User: What is the target, and where does the binder sit on it?

Reply: The target is the protein component of ribonuclease P from Bacteroidota, part of the enzyme that trims precursor tRNA. The site consists of helical surfaces and neighbouring loops. Every structure and binding outcome here is computed, with nothing measured.

User: The binder is a nanobody, numbered sequentially along its chain, as is the target.

Target: MERPLSAVPDQQFPKRERLTSKKKIEELFKKGSSVYLYPFRLQYLPGPPADDARPEVLFSVSKRYFKRAVDRNLIRRRLREAYRTSRAELLGGVPPAKLPACVAFVYTAKEPLAFDLLKKKLILVWQRMLLQEEPPKSSSK

Starting binder: QVQLVESGGGLVQAGGSLRLSCAASGFTSNLNYGAWYRQAPGKEREWVAAISDDGDQTKYADSVKGRFTISRDNAKNTVYLQMNSLKPEDTAVYYCYVTQGGPYWGQGTQVTVSA

Co-folded model of the target and the binder:
């Protein structure tokens, strides 16, 4: 059994940016908002992020469409690569108050897609998320 | 040689209007996300308005809703901010922000609203 390890260049995806808490993941999918742009559905909770003004991020690939774990892991690695190399465009100029606390990128395509297309769509769906109108938190008390 | 050229700032009386422009040159394709930020003296830079790459989605800070309108002309790679019913509280340096393969900031244009 061999799984290629991802390269860890200067553009890292640090551990603190990885959404791993079961409680947060359950809250995200139960209570979070969503935005869609093929091949992604973004599920997100409002911010700001807890630490360093950085969102926690998860990449989800369905067992329904990709039966083999090696195929799902390849797609997740490519999604992490697309996120990692786009981070300046995704986070740049966005004050912490406008960033989500956490985000799941749910891959909805039934086949692997070209990296350039993944990267472009990832940027656009993220920017669409930033433009979603948030529920009025303070006024809903 | 990527450049953002901001224009349209200046001094205006309360209740007046200004239109800011941010013309981008040196890009090989349409800009993605566009936005305007502002920074008043002694305050942190705040987000004011943003617009999607195709112009279909816009979002405004609560303090400017109904008074400011963000727009874009993709044939000219230009982002606009129409500011109506200006208040002294709108006095700030206004910064254009766009993305295309990375973030880009304008150098800022001063808007001063006198009573």
């Amino acid at each position: 059994m061999e799984r290629p390890l991802s390269a860890v260049p200067d553009q890292q995806f640090p551990k603190r940016e990885r959404l791993t808490s079961k409680k947060k993941i359950e809250e995200l999918f139960k209570k979070g908002s969503s935005v869609y742009l093929y091949p992604f559905r973004l599920q997100y909770l409002p911010g700001p992020p807890a630490d360093d003004a950085r969102p926690e991020v998860l990449f989800s690939v369905s067992k329904r469409y990709f039966k083999r774990a090696v195929d799902r892991n390849l797609i997740r690695r490519r999604l992490r690569e697309a996120y990692r190399t786009s981070r300046a465009e995704l986070l740049g100029g966005v004050p912490p108050a406008k960033l989500p606390a956490c985000v799941a990128f749910v891959y909805t395509a039934k086949e692997p897609l070209a990296f350039d297309l993944l990267k472009k769509k990832l940027i656009l769906v993220w920017q669409r998320m930033l433009l979603q109108e948030e529920p009025p938190k303070s006024s809903s008390k | 040689q990527v450049q953002l050229v901001e224009s349209g700032g200046g001094l205006v009386q309360a209740g007046g209007s200004l239109r800011l422009s941010c013309a981008a040159s040196g890009f090989t394709s349409n800009l993605n996300y566009g936005a305007w930020y502002r920074q008043a003296p002694g305050k942190e830079r705040e987000w004011v308005a943003a617009i999607s790459d195709d112009g279909d989605q816009t979002k405004y800070a609560d303090s400017v809703k109904g008074r400011f309108t963000i727009s874009r002309d993709n044939a000219k790679n230009t982002v606009y901010l129409q500011m109506n019913s200006l208040k002294p509280e709108d006095t700030a340096v206004y910064y254009c922000y766009v993305t295309q393969g990375g973030p880009y900031w304008g150098q800022g244009t001063q808007v001063t609203v006198s009573a």

Each trial alters the binder and is compared with the incumbent, the best design so far. What does P103A do?

Reply: P103, in CDR3, rests against the target's A88. The swap is predicted to be strongly deleterious, leaving no reliable binding arrangement. Alanine may offer too little nonpolar surface or too little restraint on the loop.

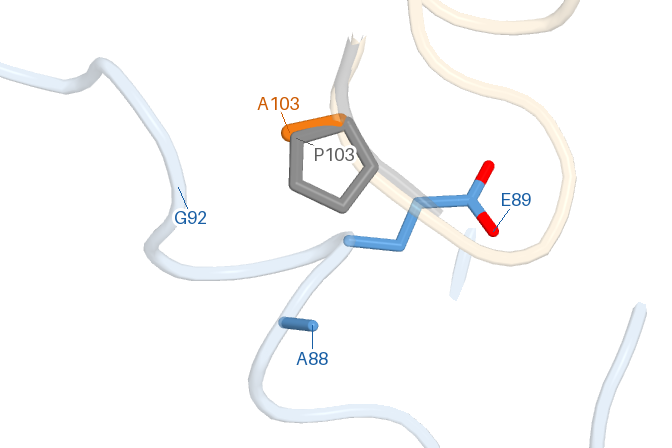
P103A near target A88, E89 and G92, with the old side chain gray, the new one orange and target residues blue. Dashes in these pictures mark polar contacts in a single prediction; a bond that most other predictions lack is treated as absent in the text.

User: What about G102H, next door?

Reply: G102 hydrogen-bonds through its backbone to the target's E89. Histidine comes out far behind in the prediction, and the nanobody has no dependable placement. With the backbone so close to the target, there may be little room for a ring.

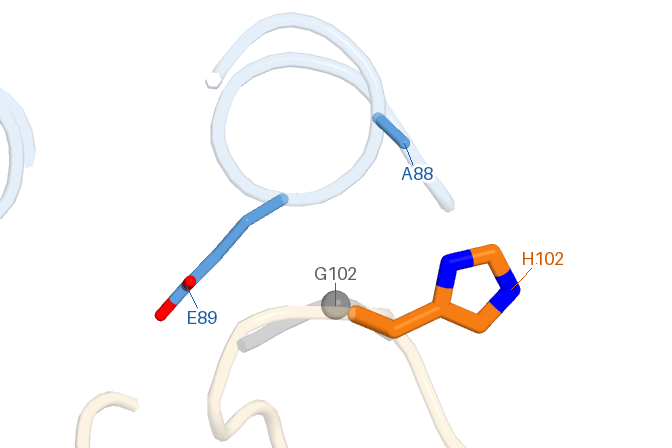
G102H beside target A88 and E89.

User: And G102L?

Reply: This replaces the same glycine, bonded to target E89, with an aliphatic residue. The modelled interface deteriorates severely, again without a trustworthy pose. Two different side chains faring alike suggests that the loop needs glycine's small size or backbone freedom.

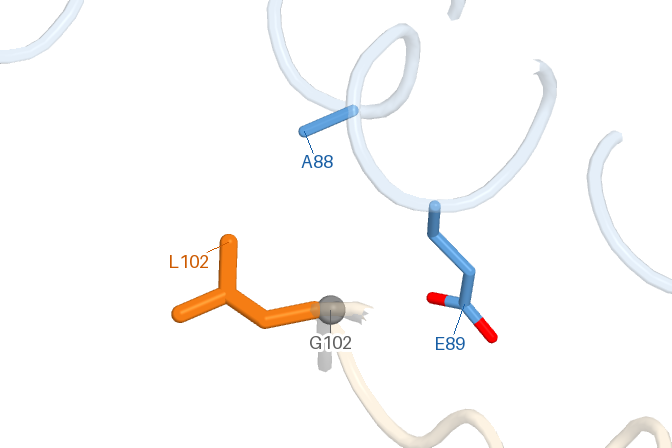
G102L beside target A88 and E89.

User: How does A50Y fare?

Reply: A50, in CDR2, only grazes the target's L131. Tyrosine is far inferior by the score, and the complex becomes uncertain. A light contact need not mean spare room, and the ring probably crowds this spot.

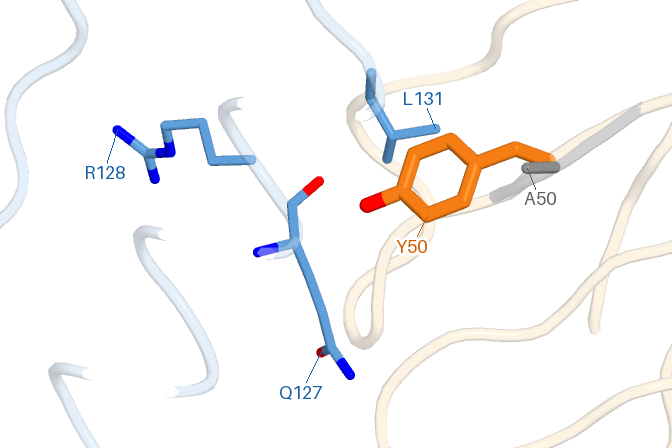
A50Y laid onto the earlier design's pose, near target Q127, R128 and L131.

User: What happens with G101F/P103V?

Reply: In CDR3, G101 makes a backbone hydrogen bond to target E89, while P103 touches target A88. The pair comes out ahead in the prediction and becomes the incumbent.

F101 keeps the backbone bond and lies against the target's K119, K120 and I123, while V103 contacts E89. The binder's Y33 and W47 also gain hydrogen bonds to the backbone of target G93. Lysine stems are hydrocarbon, so together with isoleucine they plausibly make a good bed for a ring, though this trial cannot divide the credit between the swaps.

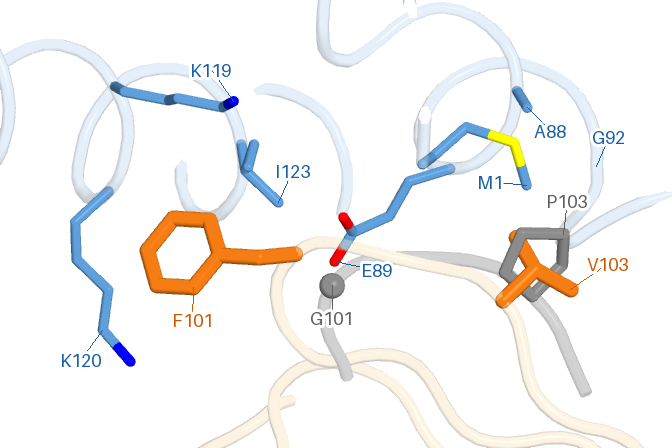
G101F/P103V with target M1, A88, E89, G92, K119, K120 and I123.

User: From there, what does V103S do?

Reply: V103 leans on the target's E89. Serine is predicted to be highly deleterious, and no convincing pose emerges. Proline and valine both support a modelled complex where alanine and serine do not, so the position seems to need some nonpolar bulk.

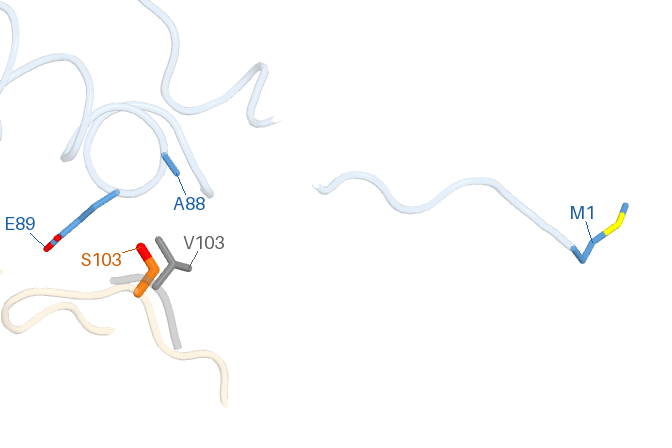
V103S near target M1, A88 and E89.

User: How about Q57R/F101L?

Reply: Q57, in CDR2, touches target R128 and L131 and hydrogen-bonds to the R128 backbone. F101 has its bond to E89 and its contacts with K119, K120 and I123. With both swapped, the design falls far behind in the prediction.

R57 still touches R128 and L131 and reaches target Q132, but lacks the hydrogen bond. L101 merely brushes E89, and the binder's K59 loses a bond to the Q132 backbone. Losing the ring could be responsible, as could placing a positive charge beside R128.

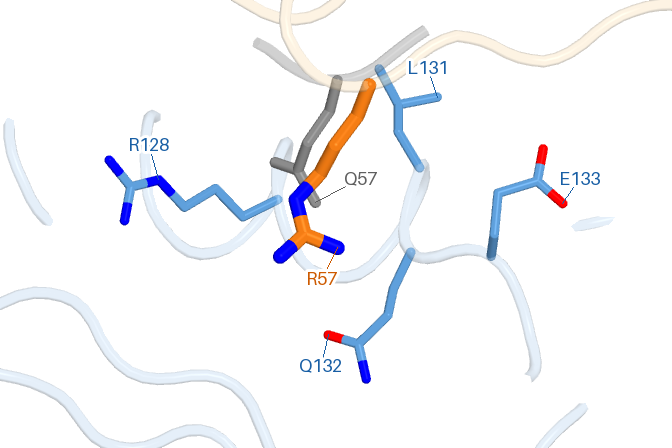
Q57R with target R128, L131, Q132 and E133.

User: What does Q100R bring?

Reply: Q100, in CDR3, makes only faint contact with target E89. Arginine is markedly inferior by the score, with no reliable placement of the binder. A nearby glutamate does not guarantee a salt bridge: the long side chain may not fit, or the target's K120 may repel it.

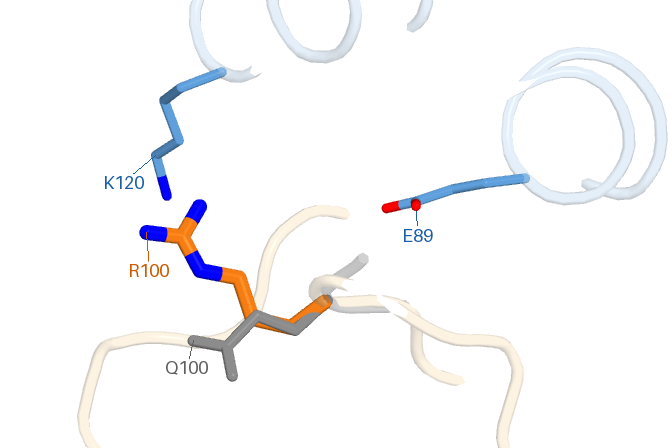
Q100R laid onto the earlier design's pose, near target E89 and K120.

User: And Y33F?

Reply: Y33, in CDR1, touches target G93, Q127 and L131 and hydrogen-bonds to the G93 backbone. The modelled interface improves, making this the incumbent. F33 keeps those contacts without the hydrogen bond. Perhaps the hydroxyl costs more to bury or accommodate than its bond repays.

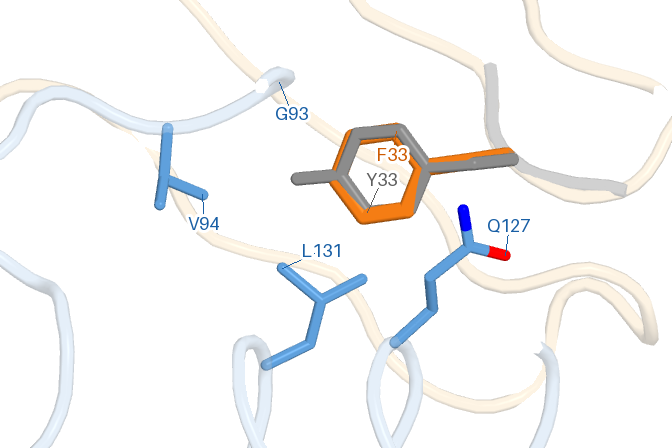
Y33F among target G93, V94, Q127 and L131.

User: What is the result of Q100N?

Reply: The glutamine, which just grazes target E89, is shortened by a methylene. This is predicted to be beneficial and is carried forward. N100 is equally marginal in its contact with E89, while the binder's N32 gains contact with target I123. The contacts give no clear explanation, although a shorter residue may help the loops settle.

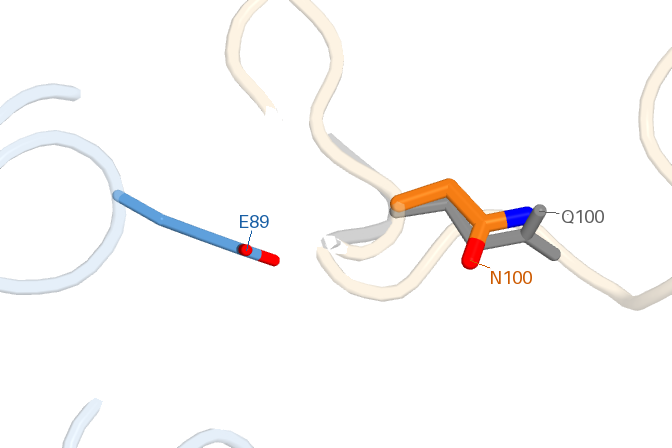
Q100N beside target E89.

User: How does A35T/F101Y compare?

Reply: A35, in CDR1, lightly touches target G93, and F101 bonds to E89 while covering K119, K120 and I123. The modelled interface deteriorates sharply.

T35 still only brushes G93. Y101 retains E89, K120 and I123 but loses K119. Elsewhere, the binder's A50 leaves target L131, and its Y97 loses a hydrogen bond to the G93 backbone. Either enlargement could be nudging the binder out of position.

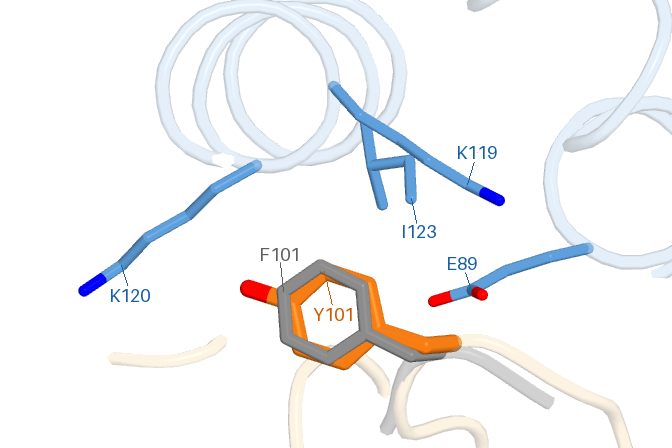
F101Y with target E89, K119, K120 and I123.

User: What about F101G alone?

Reply: This removes the ring lying over target K119, K120 and I123 and restores the starting residue. It comes out well behind in the prediction, by a large margin. G101 keeps the backbone bond to E89, but the ring's contacts vanish, as do those of binder N32 with I123 and binder A50 with L131. This single swap shows that the phenylalanine matters in the incumbent, probably by anchoring CDR3 against the helix.

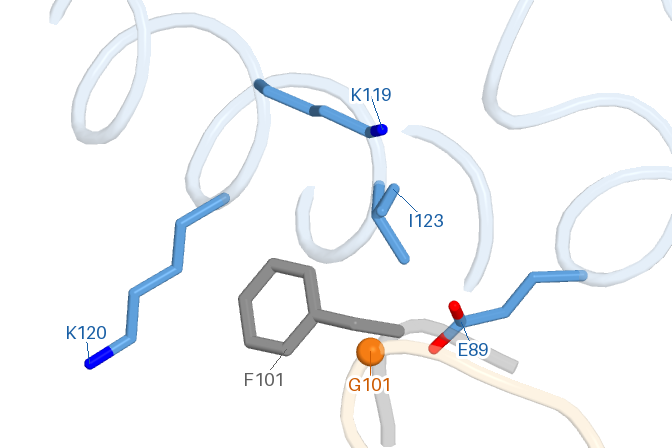
F101G with target E89, K119, K120 and I123.

User: What happens with S52D/D53M?

Reply: Both lie in CDR2. S52 skims target R128 and L131, while D53 touches L124 and forms a salt bridge with R128. The pair is inferior by the score.

D52 contacts L131 and M53 contacts L124, but neither pairs with R128. The binder also loses Q57's contact with R128, K59's bond to the Q132 backbone and T99's bond to Q127. Moving the acid along the loop apparently fails to replace the salt bridge, though neither swap can be blamed alone.

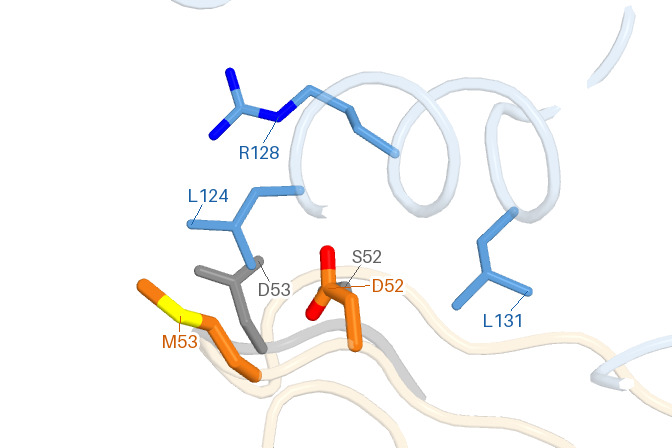
S52D/D53M with target L124, R128 and L131.

User: And F33L?

Reply: F33 sits against the target's G93, Q127 and L131. Leucine is superior by the score and gives the new incumbent. L33 gives up L131, keeps G93 and Q127, and adds a hydrogen bond from its backbone to Q127. The binder's framework Y37 also picks up a bond to the G93 backbone. The progression from tyrosine through phenylalanine to leucine suggests that a more compact hydrophobic residue lets the surfaces fit together more closely.

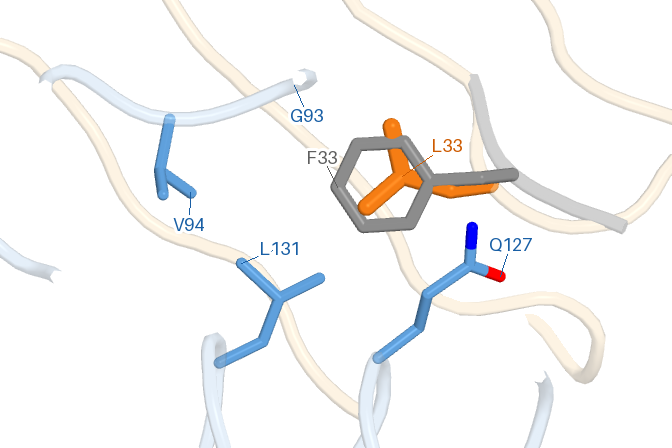
F33L among target G93, V94, Q127 and L131.

User: What does Y97H/G102R do?

Reply: In CDR3, Y97 lies against target G92 and G93 and hydrogen-bonds to the G93 backbone, while G102 has its backbone bond to E89. The combination is predicted to be severely deleterious and yields no credible pose. The earlier swaps at 102 make arginine a likely culprit, so the effect of histidine at 97 remains unknown.

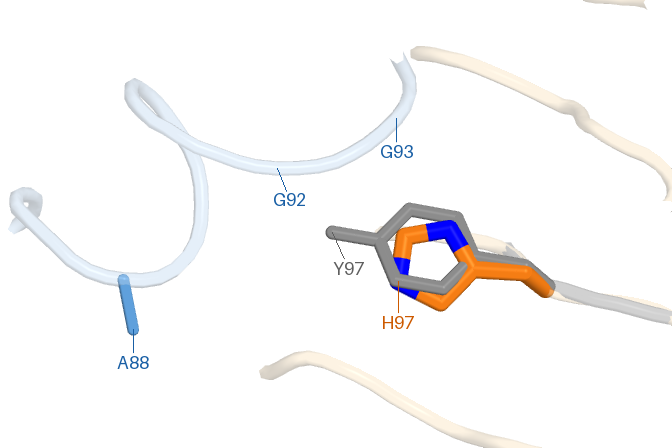
Y97H laid onto the earlier design's pose, near target A88, G92 and G93.

User: How does N32Y fare?

Reply: N32, in CDR1, hydrogen-bonds to target E89 and K120 and touches L124. The swap is predicted to be neutral, so the incumbent stays. Y32 lacks those bonds but rests against K120, I123 and L124, and the binder's N100 gains a backbone bond to E89. The new contacts seem roughly to offset the lost ones.

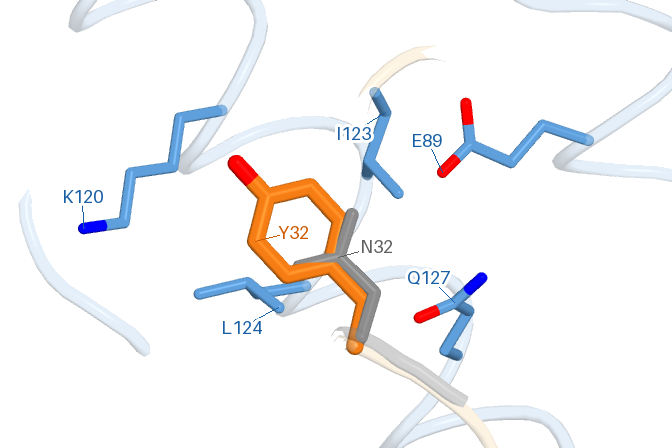
N32Y with target E89, K120, I123, L124 and Q127.

User: And D54A?

Reply: D54, in CDR2, forms a salt bridge with target R128. Alanine comes out about level in the prediction and is not carried forward. A54 hardly reaches R128, binder Q57 gains a bond to the R128 backbone, and binder A50 loses contact with L131. The bridge may be dispensable because the binder's D53 is still there to pair with the arginine.

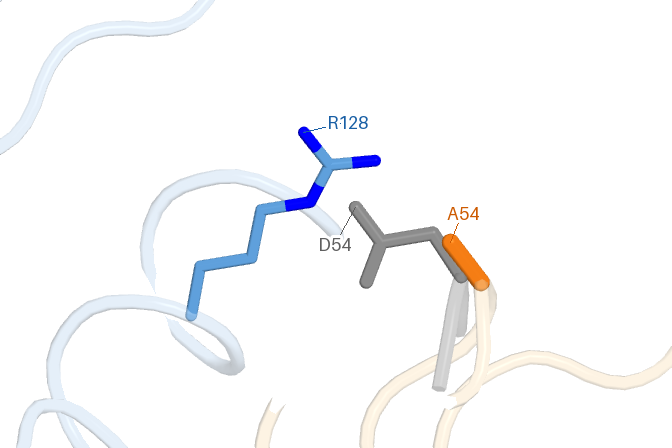
D54A beside target R128.

User: Which design is best overall?

Reply: It is the incumbent carrying Y33L/Q100N/G101F/P103V, which comes out far ahead of the start in the prediction and has a confidently modelled interface.

Final binder: QVQLVESGGGLVQAGGSLRLSCAASGFTSNLNLGAWYRQAPGKEREWVAAISDDGDQTKYADSVKGRFTISRDNAKNTVYLQMNSLKPEDTAVYYCYVTNFGVYWGQGTQVTVSA

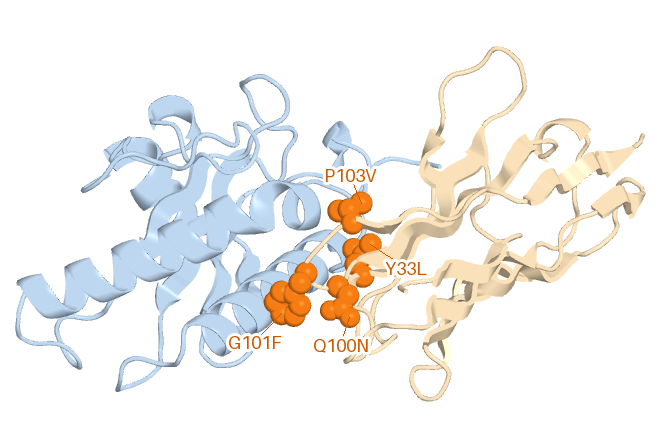
The whole final complex, with the target pale blue, the binder pale orange and side chains that differ from the start as orange spheres.

User: What does this target want from a binder?

Reply: The predictions favor a CDR3 fitted closely around target E89, which takes hydrogen bonds from the binder's N32, T99 and the backbones of 101 and 102. They favor phenylalanine at 101 over the target's K119, K120 and I123, glycine at 102, a modest nonpolar residue such as valine at 103, and a short asparagine at 100.

At the target's G93 loop, the preferred model has a compact leucine at binder position 33, with Y37, W47 and Y97 bonding to the exposed backbone. Along the helix bearing target L124, R128 and L131, it keeps a small A50, an acidic D53, and Q57 and K59, although the last three are never varied alone. Binder positions 32 and 54 appear more forgiving.

The predictions argue against histidine or leucine at 102, tyrosine at 50, arginine at 100, alanine or serine at 103, and stripping the ring from 101.